# Mutating a minibinder against Lactococcus proline reductase

The target is proline reductase from Lactococcus, or possibly one domain of it.

Target sequence: MRLVMILNQIQAGMGTKDDVKVPLTATKEVIGPGVTLKPLLAEHEQNLLVTIYMGEQTYREAPDVVQRKIKGMLQRLNIEGVICGPSFNYPEFSKMSLELAQDIQKNTSLKVVCAMSEENQALISAYKEVIDIVKMPKKGGVGLNESYKAICKVLQTKENNKSREAYKQFVF

Starting minibinder: NNLVYDLINGKFDSDEEKLDYAKDLLTALKIILELTEEKKANGKATEEEVEKVRRAIEEVKRIIEELERRIAQ

Structure prediction before any mutation:
């Protein structure tokens, strides 16, 4: 499966929490969580091709424009699946991730997952019935590597069009 | 089938809208070029495939330059 990962500026390593206006950017460079995820995804026949990242305020100021530009990039690159995150316990990144995942899932045939920690209770409750949200620890928590492997398994199962029953143990 | 086709033959409400579209397309084509060059280095794409992407990039650059001139008037 040809994959894109979507990150905020912090998880991409392109800014601090104050660099909220980092422009929408796409790169083939292996950055942020991709350093660990790319080899794990490859073991599941998943290919992380591109990472898209932006400042959280870049998204917030023009969500419809960002959504349109992301879908255009996904189409042009013949992408088949999207990882929105991992966003961990960061509430603004988790909100952005879920909004982008919902837009992509509603408006394309792409397989989409989010990944975040349980501290996002309100967001998880609002979205878990429509978006697959992989369980993971907060940033720096125990079990991070197992949660990355869970992302890979959920994507592989969704690629094979298996029911949610086959991966429900990994998602909220 | 051809990403440049939609730029050439598409309907846009303004030169500014067309320019924004063309810049996004150029960004995608540059990534496609890098990916296609990697595939060629691994024996999975041809030089002809790479040249096709290079020509598309040059065509889009020309369209961007024309649009920028028109907007500056």
């Amino acid at each position: 499966m040809r994959l894109v990962m979507i990150l905020n500026q912090i998880q991409a390593g392109m800014g601090t929490k104050d660099d909220v206006k980092v422009p929408l950017t796409a790169t083939k460079e292996v950055i942020g969580p991709g350093v660990t995820l790319k080899p794990l995804l490859a073991e599941h026949e998943q290919n992380l091709l591109v990472t898209i990242y932006m400042g959280e305020q870049t998204y917030r100021e023009a969500p419809d424009v960002v959504q349109r530009k992301i879908k255009g990039m996904l189409q042009r690159l013949n992408i088949e699946g999207v990882i929105c995150g991992p966003s961990f316990n960061y509430p603004e990144f988790s909100k952005m991730s879920l909004e982008l995942a919902q837009d992509i899932q509603k408006n394309t045939s792409l397989k989409v997952v989010c990944a975040m920690s349980e501290e996002n209770q309100a967001l998880i409750s609002a979205y878990k019935e429509v978006i697959d949200i992989v369980k993971m620890p907060k940033k720096g928590g125990v079990g991070l590597n197992e949660s990355y492997k869970a992302i890979c398994k959920v994507l592989q199962t969704k690629e094979n069009n298996k029911s949610r029953e086959a991966y429900k143990q990994f998602v909220f | 089938n051809n990403l440049v086709y939609d730029l050439i033959n598409g309907k846009f409400d303004s030169d500014e809208e067309k320019l924004d579209y063309a810049k996004d397309l150029l960004t995608a084509l540059k990534i496609i070029l890098e990916l296609t060059e990697e595939k060629k280095a691994n024996g999975k794409a041809t030089e002809e495939e790479v040249e096709k992407v290079r020509r598309a990039i040059e065509e889009v650059k020309r369209i961007i330059e024309e649009l920028e001139r028109r907007i500056a008037q």

All structures and binding outcomes described here are computational predictions, and none has been measured.

1. A28→V, in the binder's second helix, is predicted to be tolerated, scoring about level with the starting design, which remains the parent. The alanine sits against the target's M73 and R76. Valine keeps those contacts and also reaches target L77, while the binder's I31 picks up target V50. There seems to be room for a slightly larger nonpolar side chain, but the extra contact brings no clear benefit.

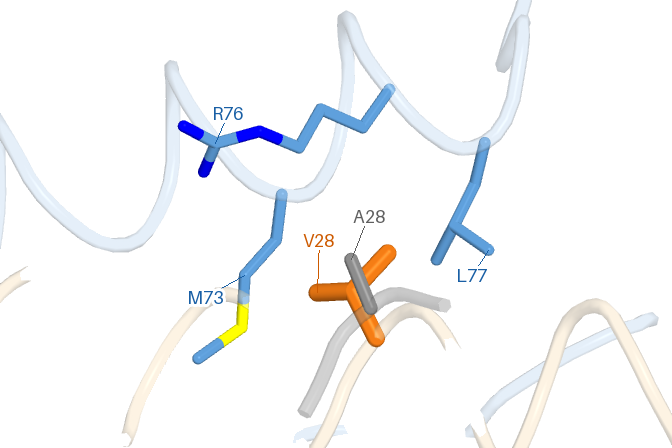
A28→V beside target M73, R76 and L77, with the old side chain in gray, the new one in orange and target residues in blue. Throughout, dashed lines are the polar contacts of just the one model drawn; only those that persist from model to model count as bonds in the text.

2. A28→E scores far below the parent. Where alanine rests against target M73 and R76, the glutamate mutant has no reliably predicted binding arrangement. An acid might look like a good partner for the arginine, but fitting a longer, charged side chain beside the methionine probably costs more than that pairing could repay.

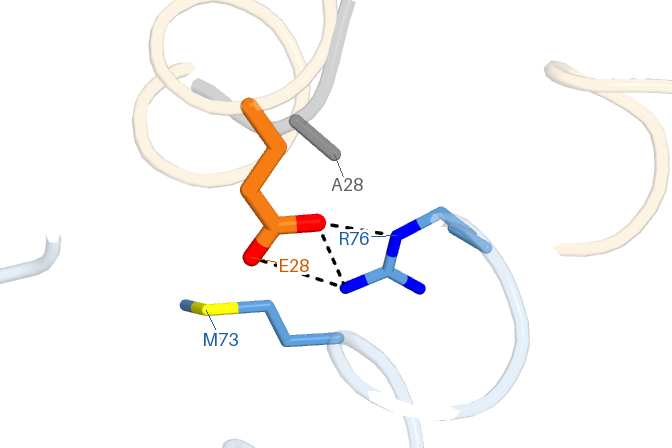
A28→E with the target's M73 and R76.

3. I31→V, about a turn further along helix 2, gives a poorer predicted binder. Isoleucine touches the target's A26, M73 and L77, linking a strand to a helix. Valine keeps M73 and L77 but trades A26 for R76, and the binder sits differently on the target. The missing methyl group may be what lets isoleucine span this nonpolar patch.

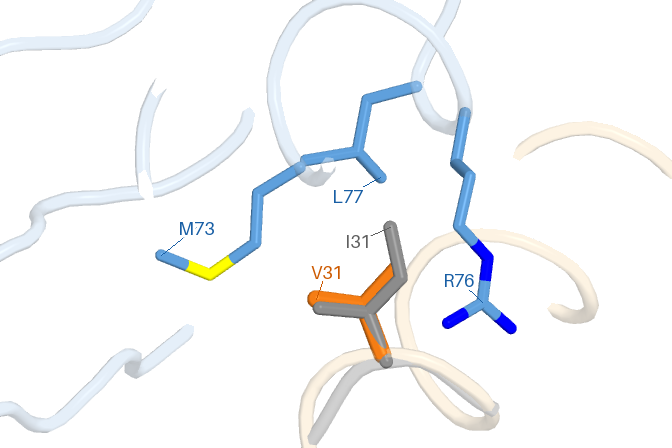
I31→V near target M73, R76 and L77, with the parent overlaid on the mutant's pose.

4. D24→E is predicted to be severely damaging. This helix 2 aspartate lies against target K69 and forms a salt bridge with it, whereas the glutamate mutant cannot be placed on the target with confidence. The charge is the same and the side chain is only one methylene longer, which suggests that the exact position of the acid matters.

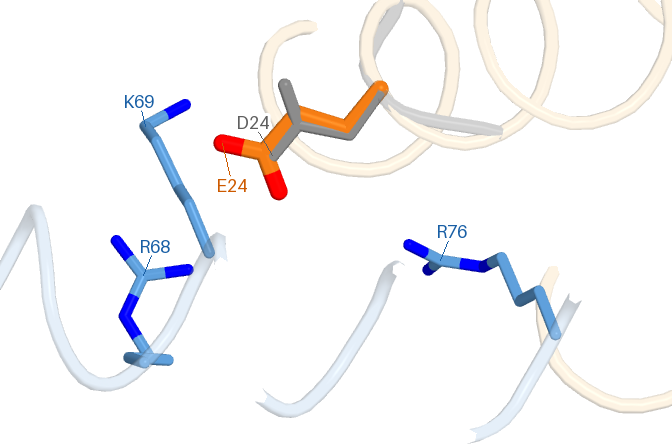
D24→E near target R68, K69 and R76, with the mutant overlaid on the parent's pose.

5. L25→K, also in helix 2, scores below the parent. Leucine leans on the target's R76, and with lysine the model finds no dependable way to dock the binder. An arginine offers a hydrocarbon stem that suits a nonpolar neighbor, but its positive tip would be expected to repel lysine.

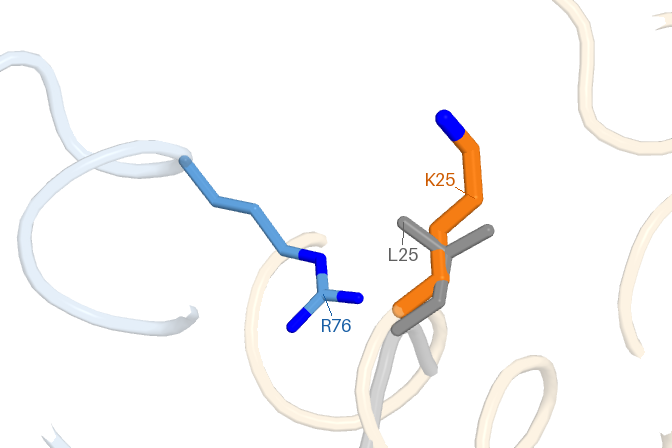
L25→K next to target R76.

6. K18→R leaves predicted binding essentially unchanged, and the parent stays. Neither residue makes a consistent contact with the target from this early part of helix 2. Exchanging one long positive side chain for another away from the interface plausibly alters little that the target can sense.

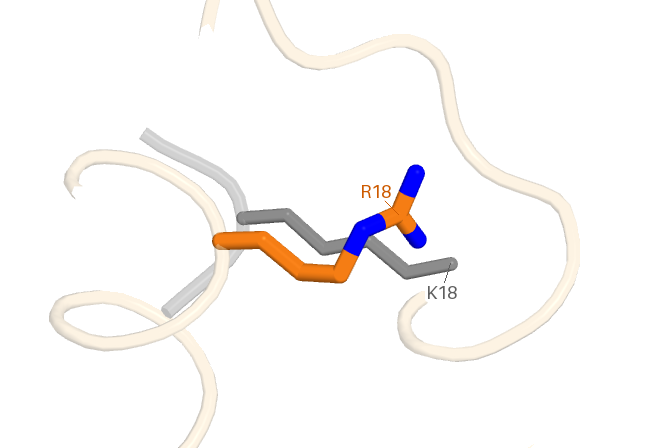
K18→R, with no target residue near enough to draw.

7. E34→Q is predicted to be tolerated, without a gain that would carry it forward. Both side chains reach from helix 2 to lie against K28, in a target loop. Elsewhere, binder T27 gains contact with target M73 and binder L25 loses target R76. Despite the nearby lysine, the negative charge at position 34 appears dispensable.

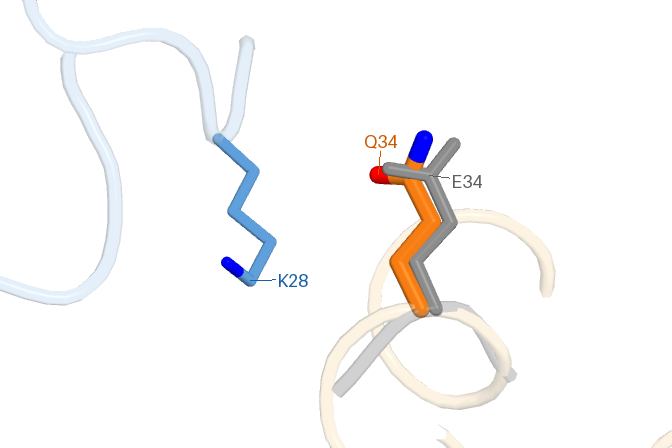
E34→Q alongside the target's K28.

8. E34→P scores about the same as the parent and is not kept. Proline touches target K28, as glutamate does. Because proline lacks the backbone hydrogen used in helical hydrogen bonds, it often disrupts a helix, and the contacts do not explain why it escapes a penalty here.

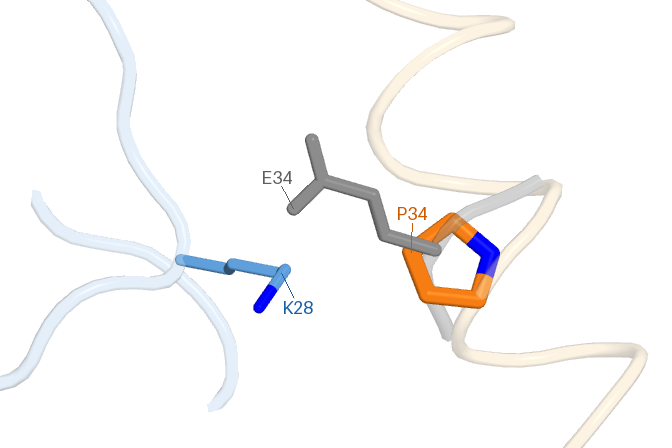
E34→P alongside the target's K28.

9. L3→K, in helix 1, is predicted to be neutral, so the parent is retained. Leucine has no consistent partner on the target, while lysine reaches target R76. At the same time, binder L25 loses its contact with that arginine, so the gain and the loss may simply cancel.

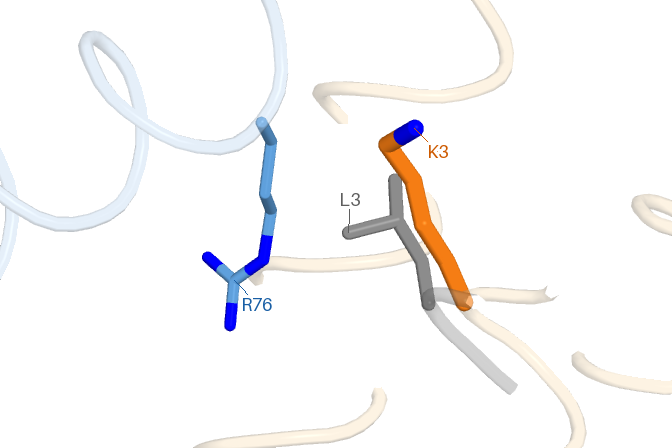
L3→K with target R76.

10. E38→W makes a much poorer predicted binder. Near the end of helix 2, the glutamate lies along target K28 and forms a salt bridge to it. With tryptophan, no trustworthy complex emerges. Losing the charge pair is a likely cause, although this mutant cannot separate that loss from the effect of adding a bulky ring.

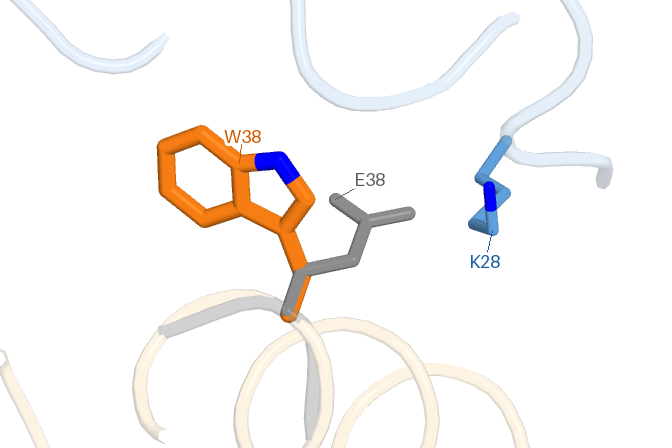
E38→W by target K28, with the mutant superimposed on the parent's pose.

11. A28→Y is predicted to be highly damaging. Alanine's close fit against target M73 and R76 gives way to an uncertain placement of the whole binder. Valine's tolerance implies a little spare room at this position, but probably far less than a tyrosine ring needs.

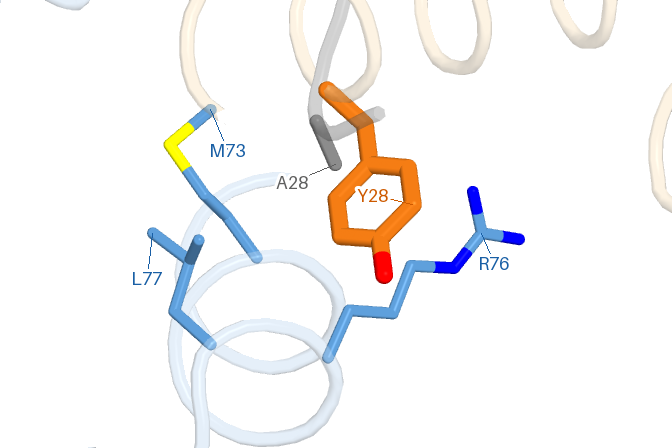
A28→Y among target M73, R76 and L77.

12. I31→Y falls far below the parent in predicted binding. Isoleucine nestles among the target's A26, M73 and L77, and the tyrosine mutant has no well-defined position on the target. The patch is nonpolar, and a large rigid ring tipped with a hydroxyl likely suits neither its shape nor its chemistry.

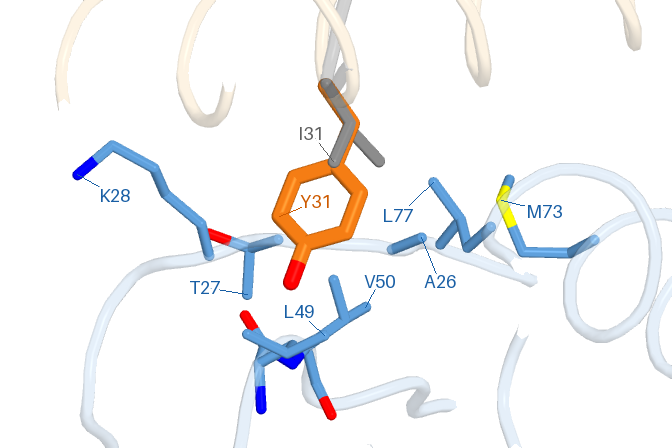
I31→Y superimposed on the parent's pose, among target residues including A26, V50, M73 and L77.

13. L25→F is a poorer predicted binder than the parent. Phenylalanine meets target R76 just as leucine does, so the contacts alone do not account for the drop. Aromatic rings can stack favorably on arginine, but the smaller, aliphatic leucine may fit this particular spot better.

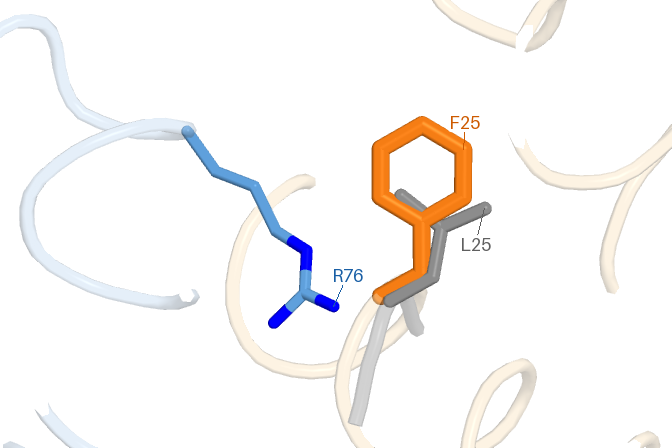
L25→F next to target R76.

14. A28→H scores far below the parent. In place of alanine's contacts with target M73 and R76, there is no convincing docked structure. Histidine, tyrosine and glutamate differ in charge and shape, yet all are larger and more polar than alanine or valine. Together they suggest that helix 2 needs a small nonpolar residue here to lie close to the target.

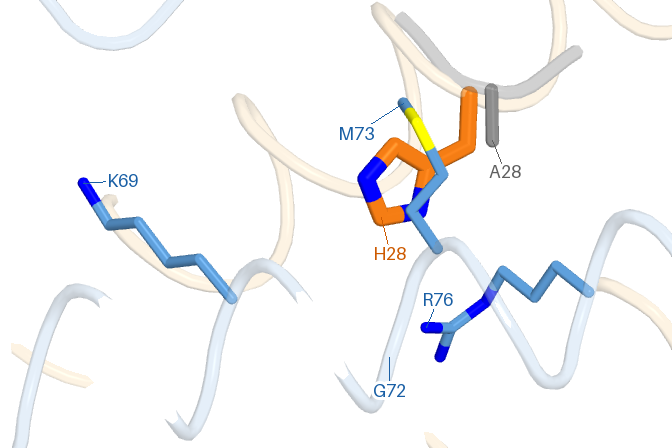
A28→H with the target's K69, G72, M73 and R76.

15. Y21→D is predicted to be strongly advantageous, and this mutant becomes the parent. The tyrosine, in helix 2, only grazes target R76, whereas aspartate forms a salt bridge with it. Further along the helix, binder T27 gains contact with target M73 and binder I31 with target V50. Each of those contacts has appeared separately in a neutral mutant, so the new charge pair is the likelier source of the gain, perhaps helped by removal of the ring.

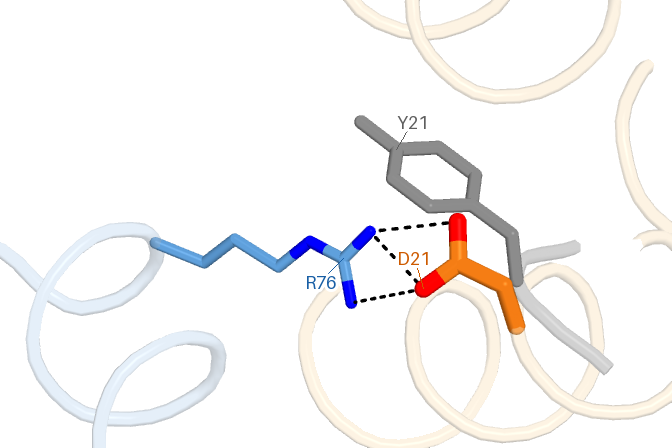
Y21→D with the target's R76.

16. I31→M, made on the parent carrying D21, is predicted to be very damaging. Here isoleucine touches target A26, V50 and L77, and methionine keeps these while adding target T27 and M73. Binder D24 gains close contact with target K69, but the binder's own T27 loses target M73 and its L35 loses target K28. Touching more residues need not mean fitting better: the longer, more flexible methionine may unsettle the packing of its neighbors.

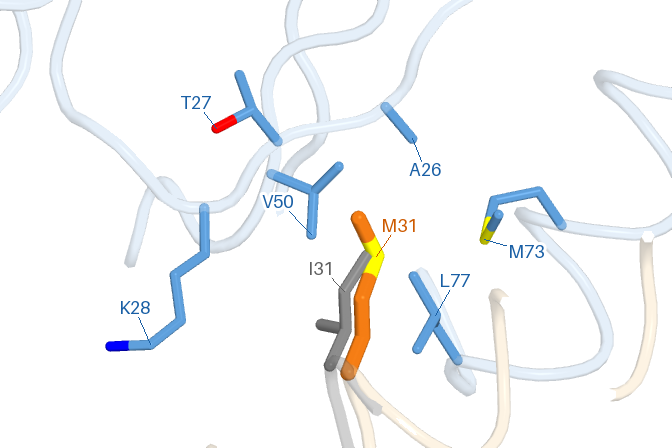
I31→M surrounded by target A26, T27, K28, V50, M73 and L77.

17. E34→G scores above the parent and is carried forward together with D21. Glutamate lies against target K28, while glycine only brushes it, and binder L35 also loses contact with that lysine. These losses do not readily explain an improvement. Removing the side chain might give the target's loop room that glutamine and proline would not, though those were tried on the earlier parent.

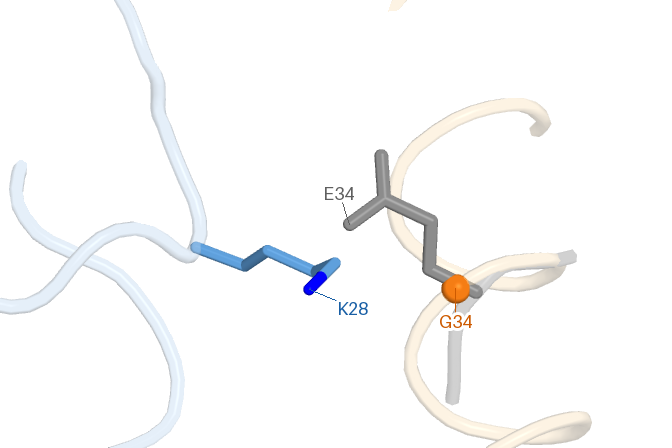
E34→G alongside the target's K28.

18. E59→I, in helix 3, gives a poorer predicted binder than the parent carrying D21 and G34, and is dropped. Neither side chain has a consistent contact with the target, so the interface offers no direct explanation. Replacing a charged residue with a nonpolar, beta-branched one could affect the binder's own helices, or reduce its overall attraction to a positively charged site.

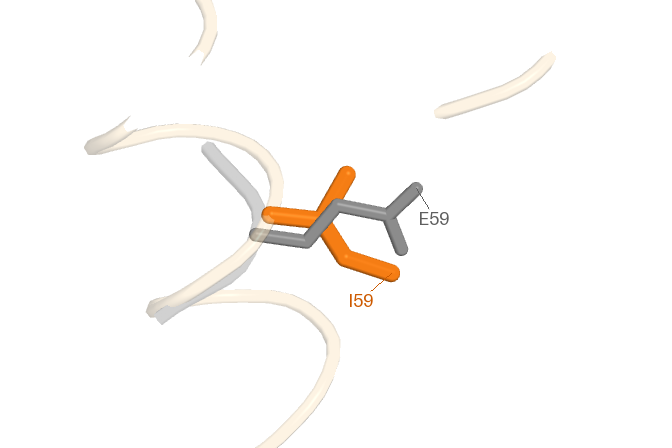
E59→I, with no target residue near enough to draw.

The best design overall carries Y21→D and E34→G, and it is a far better predicted binder than the starting design, with a confidently modelled interface.

Final sequence: NNLVYDLINGKFDSDEEKLDDAKDLLTALKIILGLTEEKKANGKATEEEVEKVRRAIEEVKRIIEELERRIAQ

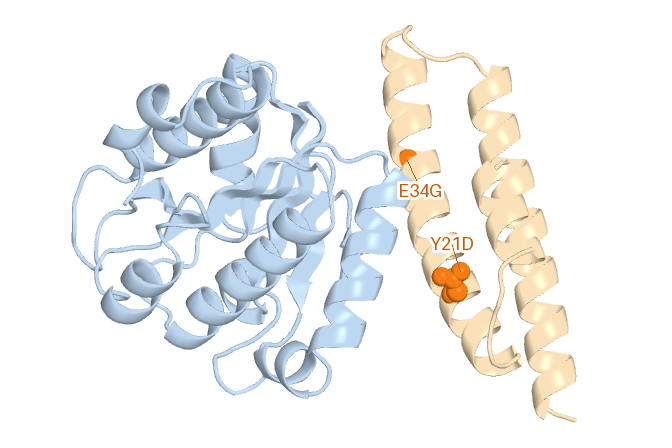
The whole final complex, with the target in pale blue, the binder in pale orange and the mutated positions, Y21→D and E34→G, as orange spheres.

The predictions favor a binder that lays one helix across this site, with a nonpolar middle and acidic residues on either side. Toward one end of helix 2, D20 and D24 form salt bridges with target K69, and D21 pairs with target R76, the change that brings the largest predicted gain. Toward the other end, E38 pairs with target K28. Placement seems to count as well as charge: position 24 prefers aspartate to glutamate, and position 34 needs no acid, doing best with glycine among the residues tried.

In the middle, the predictions favor aliphatic side chains of closely matched size. That means leucine at binder position 25 against target R76, alanine or valine at 28 against target M73 and R76, and isoleucine at 31 against target A26 and L77. In the final model, binder T27, I32 and L35 extend this surface over target M73, L77 and L49 respectively, though no mutant tests them. Binder L3 also touches target R76, while binder K39 sits near the like-charged target R2, a possible weakness that is untested.

The changes to avoid, by these predictions, are large or polar residues at binder position 28, a shorter, longer or aromatic replacement for I31, lysine or phenylalanine at 25, lengthening D24, and trading the acid at 38 for a bulky ring. Positions outside the interface also deserve care, since E59→I lowers predicted binding without any steady contact with the target.